# Mutating a minibinder against MsrB

The target is peptide methionine sulfoxide reductase MsrB from Cellvibrio japonicus: MSDNEKFNDALWREKLTPEQYRICREKGTERPFTGEYWQEFRPGRYHCRCCGELLFDADTKFDAGCGWPSFYTPATKTAVREQLDTSHGMYRTEVLCRRCDCHLGHVFTDGPEPTGLRYCINSASIVLDSEQVSFTPSTL

The starting binder has 69 residues: NLKEKEDALFEIYADVEGSKSIRKVENFIKSVEDLGNEYGEKELSKEMKRTYKIMKKKLKKLKLLKALQ

Here is the predicted structure of the unmutated complex.
């Protein structure tokens, strides 16, 4: 089965909430300080909300103080792709999920070591799978 | 409308937030002030007011650092 059959607009409109669709598929930006993950620092891995591809690792997440989740590098070399974005009268580098082209956000060169990069990512575009989710079943 | 103008300023905020450029930070602050003058300060979202406060503090720090050179 080809990726074209798996990834189409009708699928995304059905799977995503209207706000998730606006951000992931229409390149919208969530307002700062409103997303699920801007203050989230539990260990784990962040996957694409659309297709489930691994995108970022919590180990690379940092507090940029800006109101969006920020990472200094993707989880793997091939997790994302980048393209020029000239919208809003700016020259920015858009970051997308390489597999399904989910709009993730933008990357800036004002980030911390080791990369100097700040991947400024919409919470609506990612889903955390926490590594330290554990519980003890109730004793009956 | 106000929502669209705020959303555009939030895009600029993401770009400017990490900048060490006094000029870029001042331009953002002025843009928020202009928006408040046009629509009324009470009409600005709490998120916009928060970005304004953050950038005002950042501007103060940047100007202090420049003065120490």
């Amino acid at each position: 089965m080809s990726d074209n059959e798996k990834f189409n607009d009708a699928l995304w409109r059905e799977k995503l909430t209207p706000e998730q669709y606006r951000i992931c598929r229409e390149k919208g930006t969530e307002r700062p300080f409103t997303g699920e993950y801007w203050q989230e620092f539990r260990p784990g891995r962040y996957h694409c909300r659309c297709c489930g591809e691994l995108l970022f690792d919590a180990d690379t997440k940092f507090d940029a103080g800006c109101g969006w989740p920020s990472f200094y590098t993707p989880a793997t070399k091939t997790a994302v792709r980048e393209q020029l974005d000239t919208s809003h009268g700016m020259y920015r580098t858009e970051v997308l999920c390489r597999r399904c082209d989910c709009h993730l956000g933008h990357v800036f060169t004002d980030g911390p070591e080791p990369t100097g990069l700040r991947y400024c990512i919409n919470s609506a575009s990612i889903v955390l799978d926490s590594e330290q989710v554990s519980f003890t079943p109730s004793t009956l | 409308n106000l929502k669209e103008k705020e959303d555009a300023l939030f895009e600029i905020y993401a770009d400017v937030e990490g900048s060490k450029s006094i000029r870029k930070v001042e331009n953002f602050i002025k843009s928020v002030e202009d928006l408040g003058n046009e629509y009324g300060e009470k009409e600005l979202s709490k998120e916009m007011k928060r970005t304004y406060k953050i950038m005002k503090k950042k501007l103060k720090k940047l100007k202090l650092l420049k003065a120490l050179q």

Binder helix 1 lies across target loops carrying T29, R31, P32, C66, W68, H88 and M90, and reaches the target's strand residues R92, F108 and R118. Binder helix 3 rests against target F33 and T34. All structures and outcomes here are computed predictions, not measurements. Each step mutates the current lead, which at first is the starting binder.

## Step 1

What happens with F10D, E11I and G18H in helix 1? Binder F10 rests on target R31 and P32, E11 engages target T29, H88 and R92, and G18 grazes target D110 and R118.

The design comes out far behind in the prediction. The binder shifts, its D10 pairing with target R31 and its H18 meeting target R92 and F108, while I11 finds no lasting partner. Losing the ring at 10 or the polar bonds at 11 may be responsible.

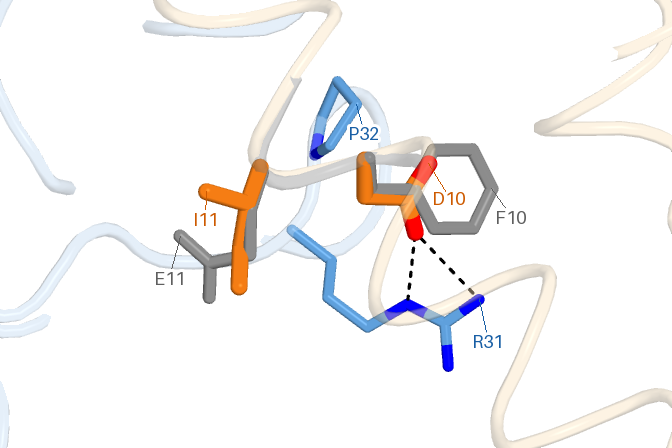
E11I and F10D near target R31 and P32, with the old binder laid onto the new pose, old side chains gray, new ones orange and target residues blue. Throughout, dashed lines are the polar contacts of just the one model drawn; the text follows the consensus of the predictions, so the two can differ.

## Step 2

How does F10Y fare, adding a hydroxyl to the ring that lies against target R31 and P32?

It comes out behind in the prediction. Tyrosine keeps both contacts, but binder E6 and D7 lose their salt bridges to target R31 as binder E47 gains one. The hydroxyl may disturb how that arginine sits.

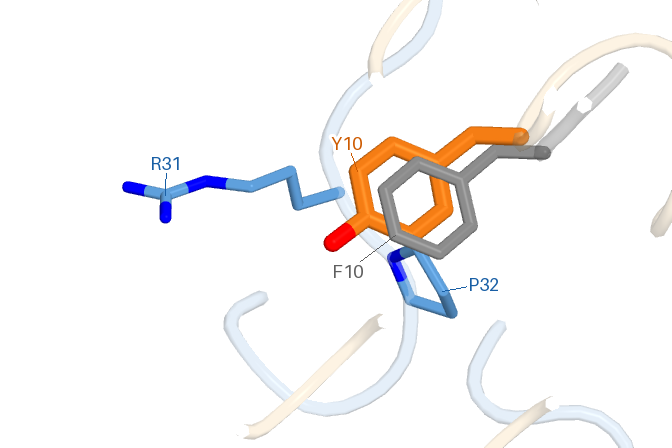
F10Y beside target R31 and P32.

## Step 3

What does E6W do, replacing a glutamate that forms a salt bridge with target R31?

The prediction puts it level with the current lead, which stays. Tryptophan makes no consistent contact, and the binder shifts, its E11 trading target R92 for R22. The bridge from position 6 appears dispensable.

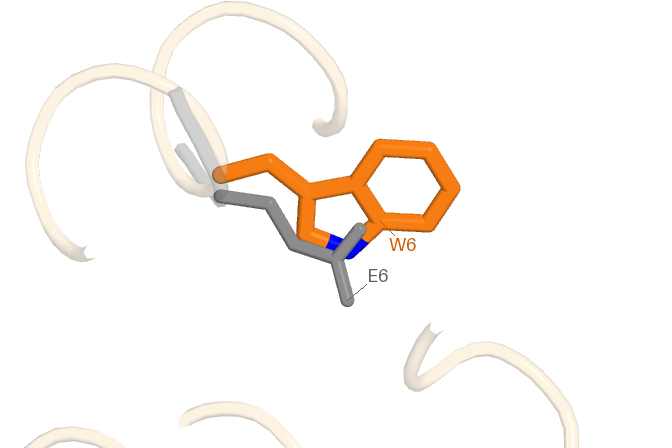
E6W, with the old binder laid onto the new pose and no target residue near enough to draw.

## Step 4

What follows from R50T, which shortens a helix 3 side chain lying on target F33?

The two designs come out about even, and the mutation is not kept. Threonine still reaches target F33, suggesting that this contact needs neither arginine's length nor its charge.

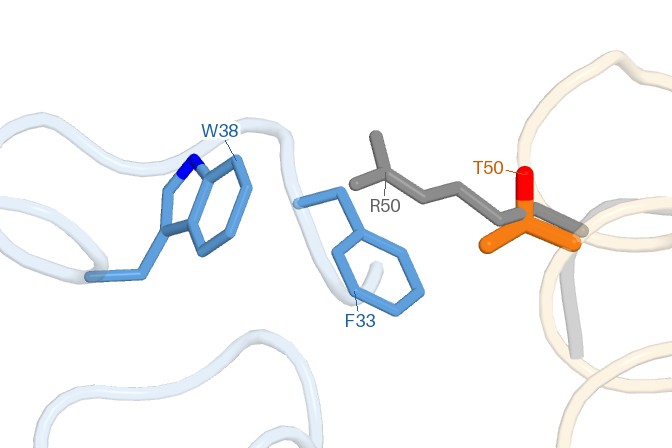
R50T with target F33 and W38.

## Step 5

How do K3Q, Y13V and S45D work out? Binder K3 brushes target R31, and S45 hydrogen-bonds to it. Binder Y13 nestles against target P32, C66 and W68 and hydrogen-bonds to the C66 backbone.

In the prediction, this trio comes out far behind. Binder Q3 has no stable contact, D45 forms a salt bridge with target R31, and V13 retains only target W68. The missing tyrosine is a plausible cause, though this step does not isolate it.

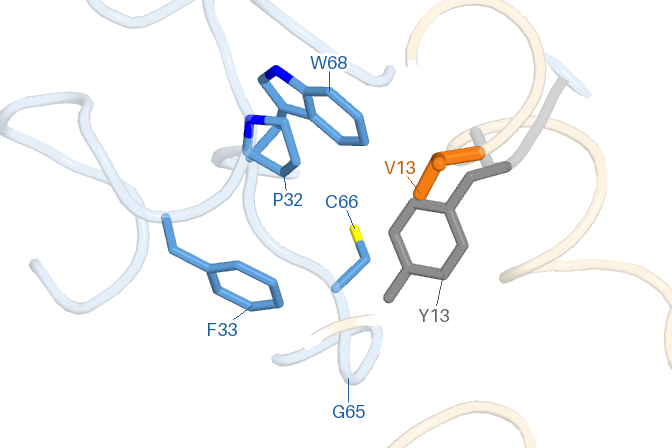
Y13V among target P32, C66 and W68.

## Step 6

What about T51M, at a helix 3 position that only skims target P32 and F33?

Methionine comes out far behind in the prediction. It hardly reaches target F33, while helix 1 loses a salt bridge to target R92 and a backbone hydrogen bond to target R118. The local contacts do not explain so large a drop.

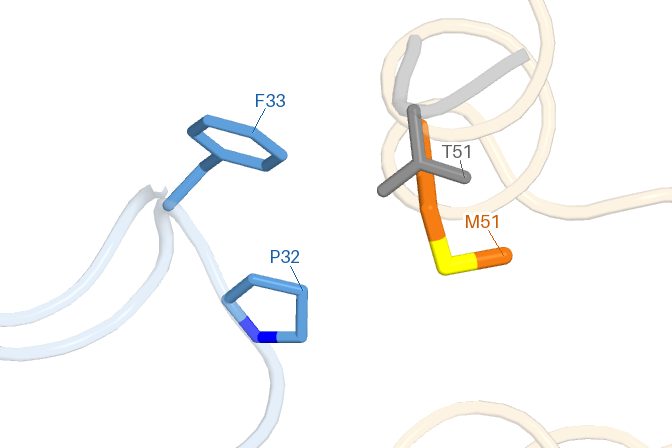
T51M near target P32 and F33.

## Step 7

What comes of K3E, D15S and M48I? Binder K3 grazes target R31, D15 sits against target M90 and F108, and M48 has no regular target contact.

The combination comes out ahead in the prediction and becomes the current lead. Binder E3 makes a backbone hydrogen bond to target R31, S15 keeps target F108, and I48 stays out of contact. Reversing a positive charge near an arginine could help, as could removing a charge from a hydrophobic patch, but no single mutation can be credited.

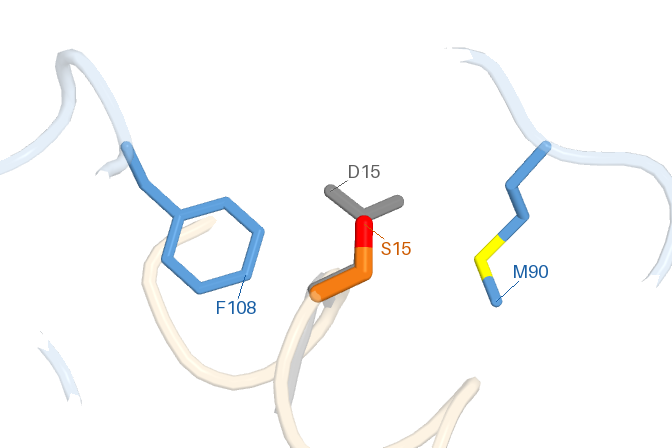
D15S beside target M90 and F108.

## Step 8

How does R50L compare, swapping the arginine on target F33 for a hydrophobic side chain?

It comes out level in the prediction, so arginine stays. Leucine holds target F33, and binder T51 now leans on that ring too. Again, the positive charge seems unnecessary.

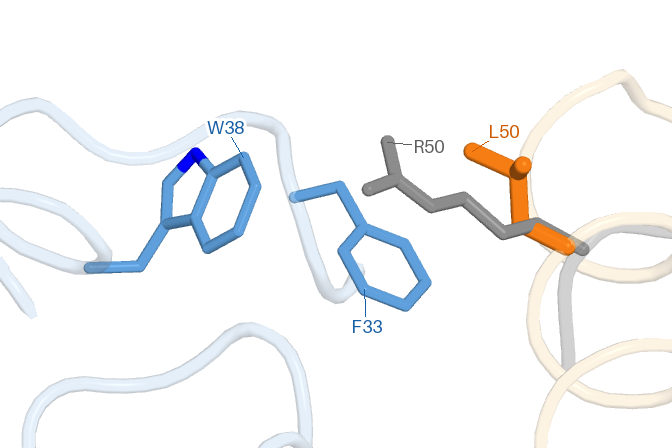
R50L with target F33 and W38.

## Step 9

What is the effect of D7E, A8S and E11T? Binder D7 pairs with target R31, and A8 skims target H88. Binder E11 touches that histidine, hydrogen-bonds to target T29 and forms a salt bridge with target R92.

The prediction places this design behind the current lead. Binder E7 turns toward target R22 and T29, S8 remains peripheral, and T11 hydrogen-bonds to target T29 and R92. These bonds may not make up for the two original salt bridges.

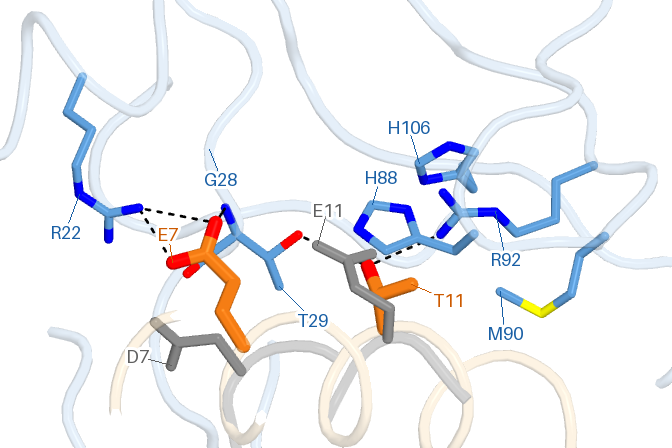
E11T and D7E with target R22, T29, H88 and R92.

## Step 10

How do A8F, E11D and A14M fare? Binder A8 lies at the edge of target H88, and E11 engages target T29, H88 and R92. Binder A14 touches target W68 and makes a backbone hydrogen bond to target R118.

Together they come out behind in the prediction. Binder F8 settles on target H88, D11 keeps the bridge to target R92, and M14 reaches target W68, F108 and C120. Binder Y13 no longer rests on target C66, which may offset these gains.

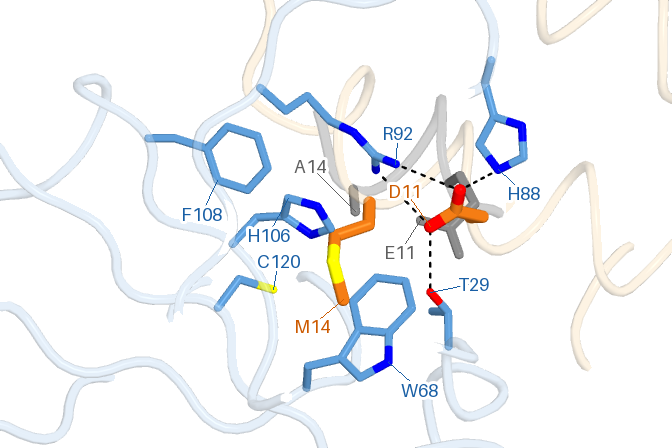
E11D and A14M among target T29, W68, R92, F108 and C120.

## Step 11

What does Y13I do on its own, replacing the ring that spans target P32, C66 and W68?

It comes out far behind in the prediction. Like valine in step 5, isoleucine holds only target W68. Both lack tyrosine's reach and its hydroxyl for bonding to the target C66 backbone, which probably explains the loss.

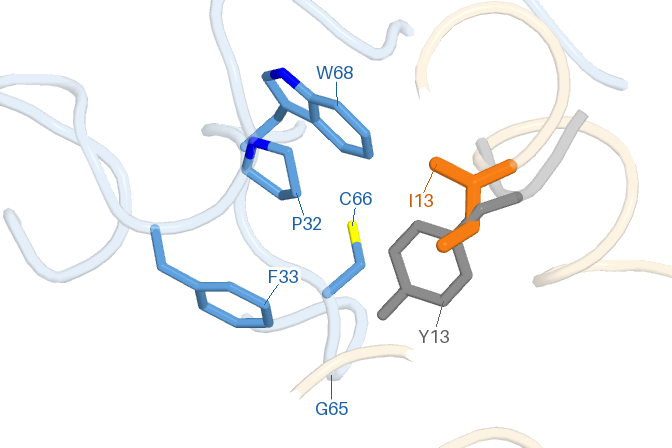
Y13I among target P32, C66 and W68.

## Step 12

What happens with E11Y, E17W and R50L? Binder E11 pairs with target R92, E17 touches target C66 and pairs with R118, and binder R50 lies on target F33.

The result is a draw in the prediction, and none is kept. Binder Y11 hydrogen-bonds to target D85, S87 and R92, W17 covers target A64, C66, D110 and R118, and L50 holds target F33. Broader contact may balance the lost salt bridges.

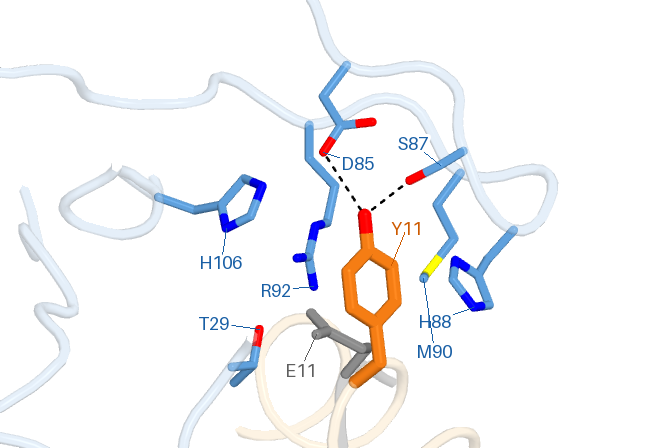
E11Y with target D85, S87, H88, M90 and R92.

## Step 13

How do I12V, E47D and R50D turn out, shortening the side chains that meet target M90, T34 and F33, respectively?

They come out far behind in the prediction. Binder V12 and D50 keep their partners, but D47 only grazes the target loop. Aspartate is a poor helix former, and two close together may unsettle helix 3, though the mutations' effects cannot be separated.

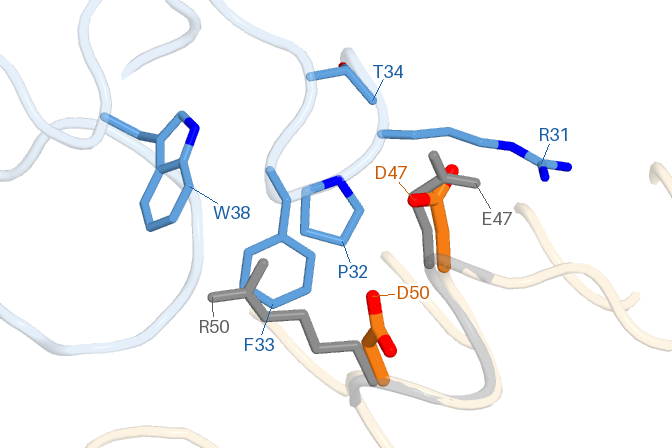
E47D and R50D along target R31, P32, F33 and T34.

## Step 14

What does A14M do alone, lengthening the small side chain that touches target W68?

It comes out ahead in the prediction and joins the current lead. Methionine fits among target T29, W68, H106, F108 and C120, keeping the backbone hydrogen bond to target R118. Its flexible chain probably fills an aromatic pocket that alanine leaves mostly empty. The setback in step 10 therefore seems to involve A8F, E11D or both.

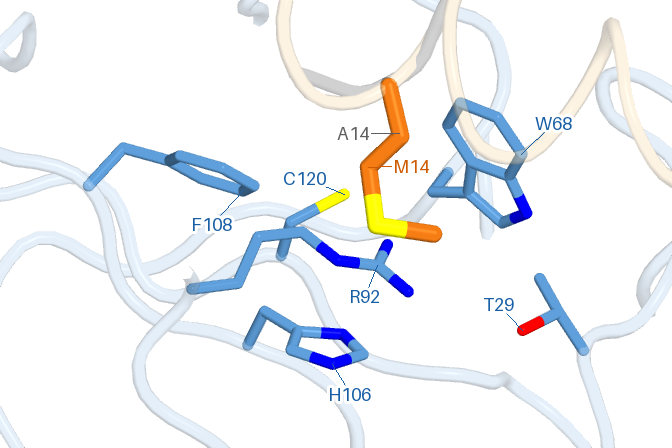
A14M among target T29, W68, H106, F108 and C120.

## Step 15

What about E47L, which removes the charge from a helix 3 residue resting on target T34?

Leucine comes out behind in the prediction. It adds contact with target R31 and F33, while binder E3 replaces E6 in pairing with R31 and binder M14 loses target T29. A long acidic side chain may suit the arginine's surroundings better than a hydrophobic one.

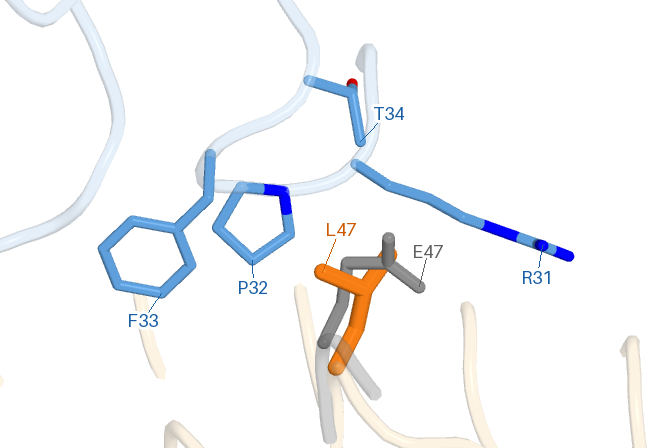
E47L beside target R31, F33 and T34.

## Step 16

How does E17M fare, replacing the glutamate that touches target C66 and forms a salt bridge with target R118?

It comes out slightly ahead in the prediction and is kept. Methionine lies against both target residues. Nonpolar contact appears able to stand in for the salt bridge, as the tryptophan in step 12 also hints.

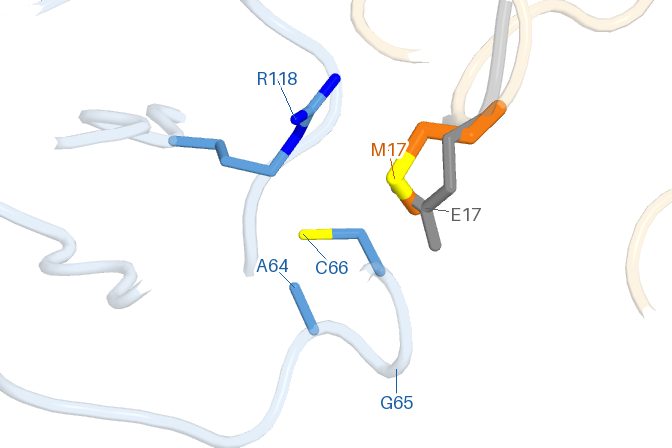
E17M with target A64, G65, C66 and R118.

## What does this target want from a binder?

The best design carries K3E, A14M, D15S, E17M and M48I, and comes out far ahead of the start in the prediction, with a confidently modelled interface: NLEEKEDALFEIYMSVMGSKSIRKVENFIKSVEDLGNEYGEKELSKEIKRTYKIMKKKLKKLKLLKALQ

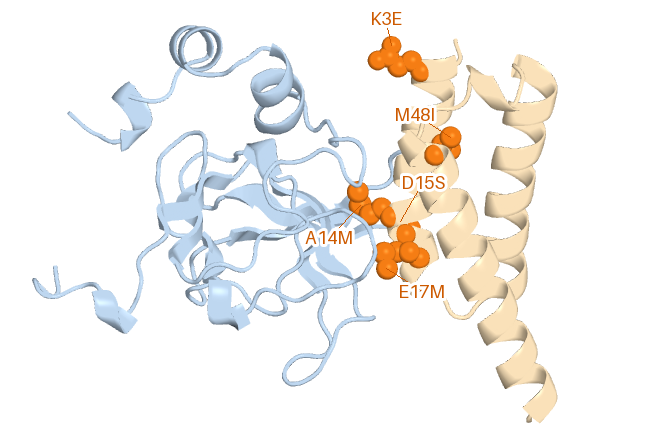
The final complex, with the target pale blue, the binder pale orange and side chains that differ from the start as orange spheres.

The predictions favor an interface carried by binder helix 1. They prefer methionine at 14 for the pocket around target W68, tyrosine at 13 to reach the target C66 backbone, and phenylalanine at 10 against target R31 and P32. Acidic binder D7 and E11 complement target R31 and R92, although neither is tested alone. Methionine at 17 offers a small predicted gain, and K3E, D15S and M48I are favored as a group.

On binder helix 3, the predictions favor keeping E47 and T51, while position 50 accepts arginine, threonine or leucine against target F33. They argue against valine or isoleucine at 13, tyrosine at 10, methionine at 51, leucine at 47 and, less certainly, aspartates at 47 and 50. Extra contact alone is an unreliable guide to predicted binding.